Nanobody design against the HTH-type transcriptional regulator MtrR

Target, MtrR from Mycobacteriales: MPRQEREQWILTAAADEFGDATFAASSMNGIAARAGVSKALVLAYFGSKEDLYAACVERAGERLATAIGEALAGSPARSEVAEAVLTAIFTTLENQRSDWPVLYDRTVPSGRAREAARRQRTILRAQAAAAVTRTLGAVGLSDDDDLSAATLVWENMVSALVQWWRHHPECSADEMAGRARRVLLALSDRAVDEL

Starting nanobody, numbered sequentially along the chain: QVQLQESGGGLVQPGGSLRLSCAASGFKFNHFFMNWVRQAPGEGREWVSSIFGGSGMTYYADSVKGRFTIARDNVKNTLYLLMDSLKSDDTAVYYCARAPYGYPSNIDLYDSWGQGTQVTVSS

All structures and binding effects described here were predicted by computation, and none was measured.

Round 1. With F33Y in CDR1 and L109Y in CDR3, the nanobody was predicted to bind much more weakly. Its F33 had rested against target T122, I123 and A126, and its L109 against target G69 and A73. The variant could not be placed reliably on the target. A hydroxyl may have been awkward to bury at either largely nonpolar patch, but the two effects could not be separated. The starting design remained the parent sequence.

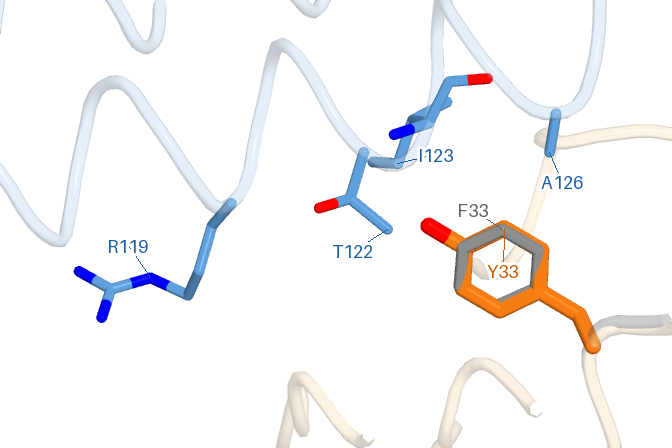
F33Y overlaid on the parent's pose, with the old side chain gray, the new one orange, and target R119, T122, I123 and A126 blue. The close-ups each come from a single predicted structure, whose polar contacts are dashed; the description keeps to bonds found in a majority of the models.

Round 2. Y59S in CDR2 and L109F in CDR3 gave far lower predicted affinity and were dropped. Binder Y59 had hydrogen-bonded to the backbone of target R119 while lying against R119 and I123, and binder L109 had covered target G69 and A73. No dependable complex emerged. Serine was probably too short to replace the tyrosine's contacts, although it was not tested alone.

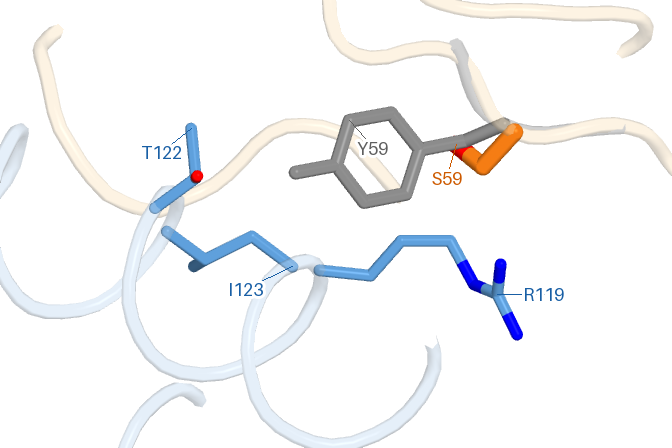
Y59S overlaid on the parent's pose, beside target R119, T122 and I123.

Round 3. The single CDR2 change F52Y was predicted to bind more tightly. Both rings lay against target T122 and A126, and no new hydrogen bond appeared, so the contacts did not explain the gain. Tyrosine may have suited the partly polar surroundings of a threonine while preserving the aromatic surface. Y52 entered the parent sequence.

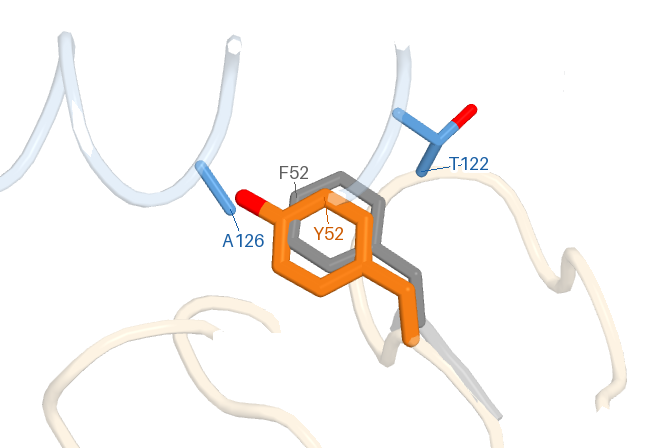
F52Y beside target T122 and A126.

Round 4. A99T, Y103L and L109W, all in CDR3, left predicted affinity about the same. Binder position 99 made no lasting contact in either form. Y103 had hydrogen-bonded to target E62 and pressed against E62, A65 and I123, whereas leucine only grazed A65, T66, I123 and Q127. Binder Y101 also lost its backbone hydrogen bond to target Q127. Tryptophan at 109 extended contact from target G69 to T66, E70 and A73, perhaps offsetting those losses. The parent sequence was kept.

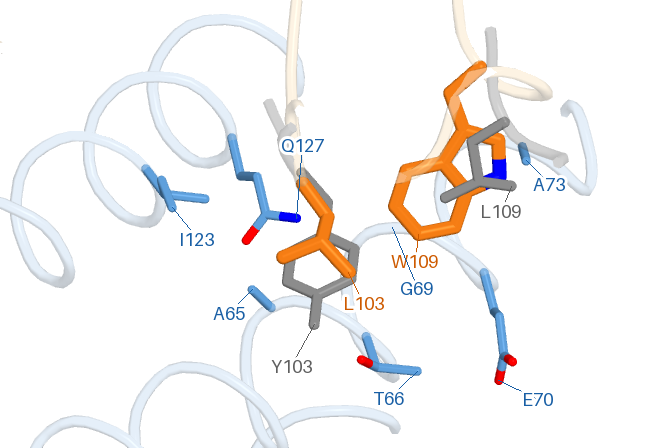
L109W and Y103L among target A65, T66, G69, E70, A73, I123 and Q127.

Round 5. Combining F33Y with M57Y in CDR2 lowered predicted affinity sharply, and neither was retained. Binder F33 had contacted target I123 and A126, while M57 had lain along target R118, R119 and T122. The variant's placement was uncertain. Flexible methionine may have fitted along the arginine side chains better than a rigid ring could, but F33Y, shared with round 1, was also a possible cause.

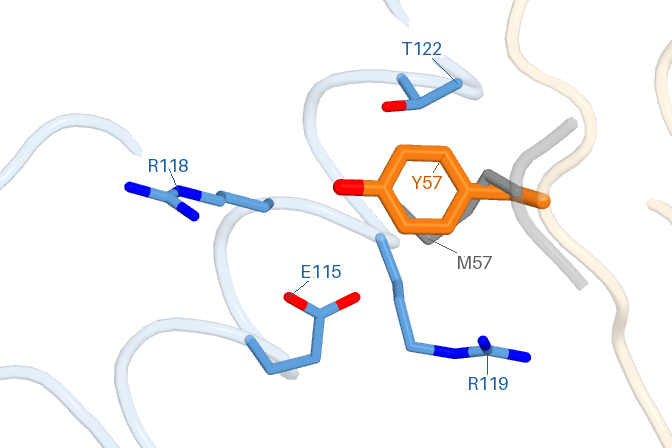
M57Y near target E115, R118, R119 and T122.

Round 6. The CDR3 variant carrying Y101N and Y103F was predicted to bind far more weakly and was set aside. Binder Y101 had leaned on target L72 and A73, with its backbone hydrogen-bonded to Q127, and binder Y103 had hydrogen-bonded to target E62. The new contacts could not be established. Asparagine presumably offered too little nonpolar surface, and phenylalanine lacked the hydroxyl for a side-chain hydrogen bond.

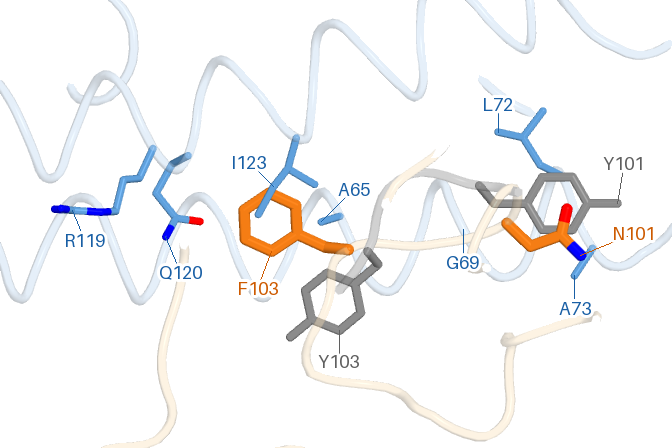
Y101N and Y103F overlaid on the parent's pose, with target A65, G69, L72, A73, R119, Q120 and I123.

Round 7. After Y52L and Y101W, predicted affinity was much lower, so the parent sequence kept both tyrosines. Binder Y52 had covered target T122 and A126, and Y101 had met target L72, A73 and Q127. No convincing binding arrangement was found. Losing a flat ring at one site or crowding the other with a larger one could have been responsible.

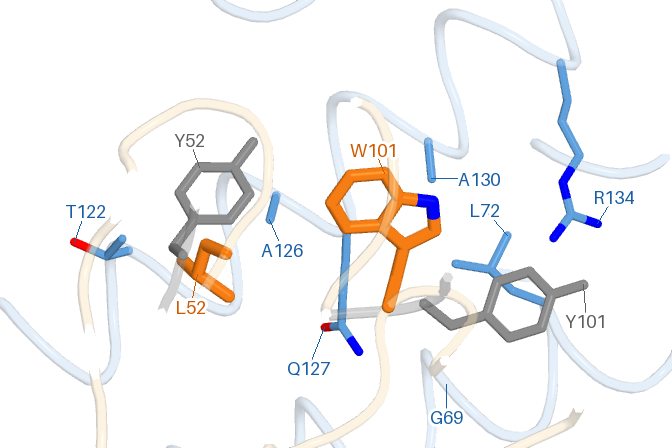
Y101W and Y52L with target G69, L72, T122, A126, Q127, A130 and R134.

Round 8. M57Y, Y59Q and P104M together were predicted to weaken binding greatly and were discarded. Binder M57 and Y59 had shared the target helix around R119, and P104 in CDR3 had joined Y59 against target I123. The modelled complex was too uncertain to interpret. Disturbing that cluster, or removing the proline's restraint on the loop, might have spoiled the fit.

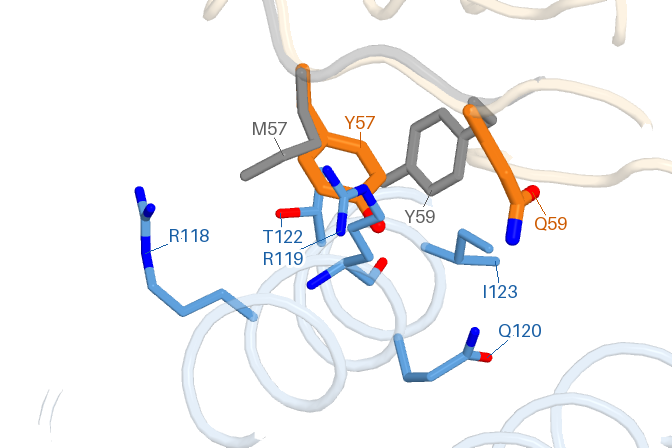
M57Y and Y59Q overlaid on the parent's pose, beside target R118, R119, Q120, T122 and I123.

Round 9. G102D alone, in CDR3, made predicted affinity far lower and was not adopted. The glycine had only brushed target I123 and Q127, yet the aspartate variant had no trustworthy placement. There was probably little room for a side chain, especially a charged one, or the loop needed a backbone shape that glycine adopts most easily.

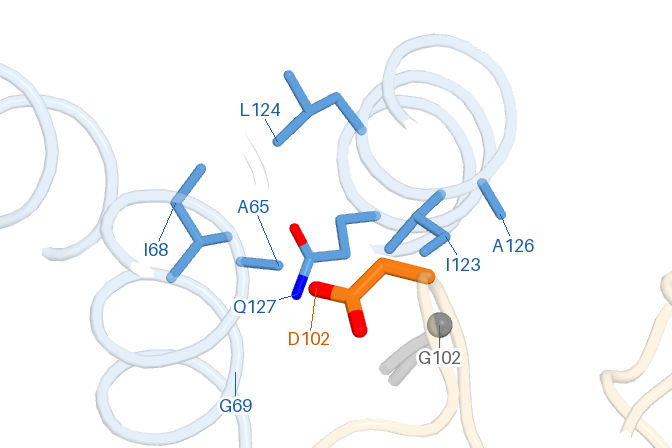
G102D overlaid on the parent's pose, among target A65, I68, G69, I123, L124, A126 and Q127.

Round 10. With P100E and L109F in CDR3, the nanobody was predicted to bind much more tightly. Glutamate settled against target A130, which proline had scarcely reached, and phenylalanine covered target E70 as well as G69. Binder Y101 gained contact with target G69 and Q127, while the backbone hydrogen bond to Q127 passed from binder Y101 to G102. Removing proline may have let the loop reseat as the ring added surface, though neither change was isolated. Both joined the parent sequence.

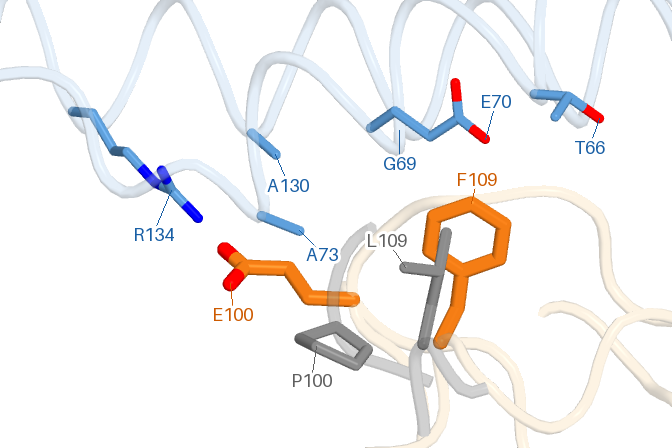
L109F and P100E with target T66, G69, E70, A73, A130 and R134.

Round 11. The reversion Y52F, paired with M57F, brought a large fall in predicted affinity, and the parent sequence stood. Binder position 52 still met target T122 and A126, and position 57 still met R118, R119 and T122. Binder T58 gained a backbone hydrogen bond to target R119, but G102 lost its bond to target Q127. The direction agreed with the preference for tyrosine in round 3, although such similar contacts hardly explained the size of the fall.

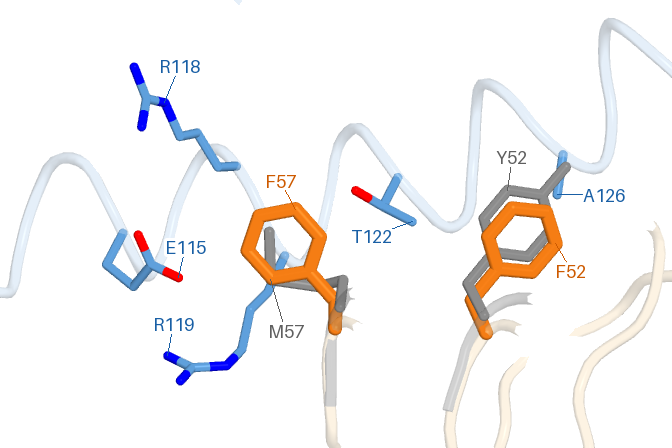
M57F and Y52F beside target E115, R118, R119, T122 and A126.

Round 12. Y103L on its own was predicted to bind much more weakly and was rejected. In this parent sequence the tyrosine spanned target G61, E62, A65, Q120 and I123 and hydrogen-bonded to Q120. Leucine reached only E62, A65 and T66. Binder Y101 also let go of target A73, and G102 lost its bond to target Q127. The tyrosine apparently bridged two helices. In round 4, W109 or a differently seated loop may have masked the cost of replacing it.

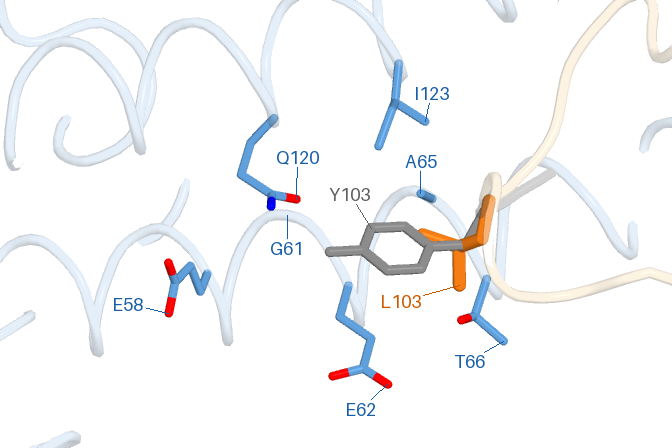
Y103L among target E58, G61, E62, A65, T66, Q120 and I123.

Round 13. For Y101A, predicted affinity was lower, and the tyrosine stayed. Its contacts with target G69, L72, A73 and Q127 shrank to packing against L72 alone, while the backbone hydrogen bond to Q127 moved from binder G102 back to position 101. A new salt bridge between binder E100 and target R134 may have softened the loss of the ring.

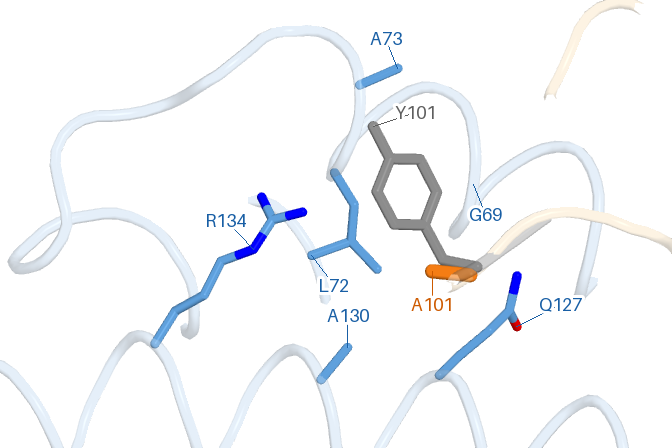
Y101A with target G69, L72, A73, Q127, A130 and R134.

Round 14. H31R in CDR1, S55D in CDR2 and D108A in CDR3 gave higher predicted affinity, and all were carried forward. Histidine had only skimmed target D144, whereas the longer, positively charged arginine formed a salt bridge with it and a hydrogen bond to target T133. Aspartate turned serine's marginal contact with target T122 into close packing and a hydrogen bond. Binder position 108 had no persistent contact before or after, and Y101 stopped resting on target Q127. The new polar bonds plausibly supplied the gain, but each change's share was unknown.

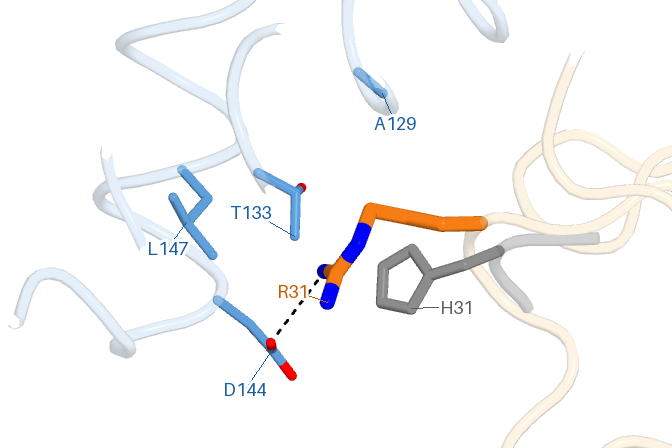
H31R beside target A129, T133, D144 and L147.

Round 15. A variant with Y52L, D55L and Y103Q was predicted to bind far more weakly, leaving the parent sequence in place. It gave up the ring against target T122 and A126, the carboxylate bonded to T122, and the tyrosine reaching from target G61 and E62 across to Q120. Its position on the target remained unresolved. Leucine's side chain could not hydrogen-bond, and glutamine probably could not fill the tyrosine's space.

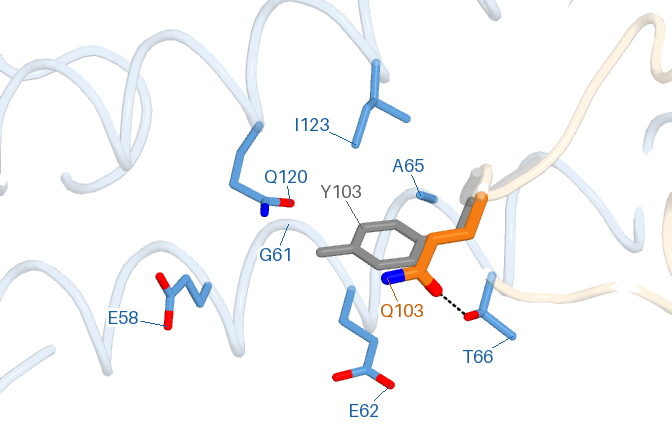
Y103Q among target E58, G61, E62, A65, T66, Q120 and I123.

The best design came from round 14. It carried H31R, F52Y, S55D, P100E, D108A and L109F, had a confidently modelled interface, and was predicted to bind much more tightly than the starting nanobody.

Final sequence: QVQLQESGGGLVQPGGSLRLSCAASGFKFNRFFMNWVRQAPGEGREWVSSIYGGDGMTYYADSVKGRFTIARDNVKNTLYLLMDSLKSDDTAVYYCARAEYGYPSNIAFYDSWGQGTQVTVSS

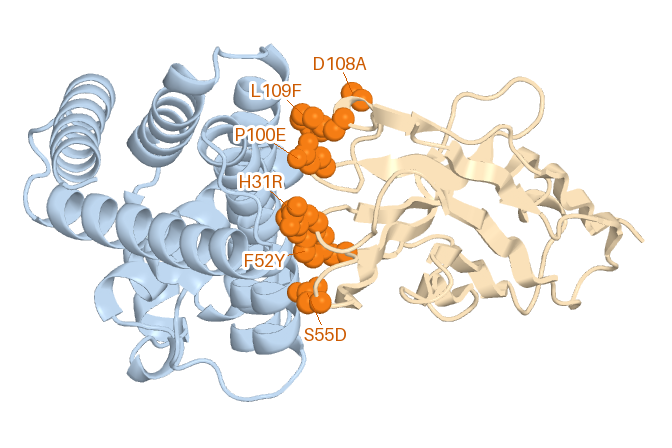
The final complex, with the target pale blue, the binder pale orange and side chains that differ from the start as orange spheres.

The predictions favored a binder that laid aromatic CDR3 side chains across the target helices carrying G61 to A73 and R118 to R134. Single changes gave the firmest evidence: tyrosine at binder position 103 to span the helices and bond to target Q120, glycine at 102 with its backbone bonded to target Q127, tyrosine at 101 over target G69, L72 and A73, and, in CDR2, tyrosine at 52 against target T122 and A126.

Combined changes supported glutamate at binder position 100 beside target A130, phenylalanine at 109 over target T66, G69 and E70, arginine at 31 facing target D144, and aspartate at 55 bonded to target T122. The predictions also favored keeping binder F33, M57, Y59 and P104 along the target stretch from R118 to A126, although none was changed alone. They argued against aspartate at 102 and smaller side chains at 101 or 103 and, less certainly, against tyrosine at 33, leucine at 52, aromatic rings at 57 and smaller polar residues at 59.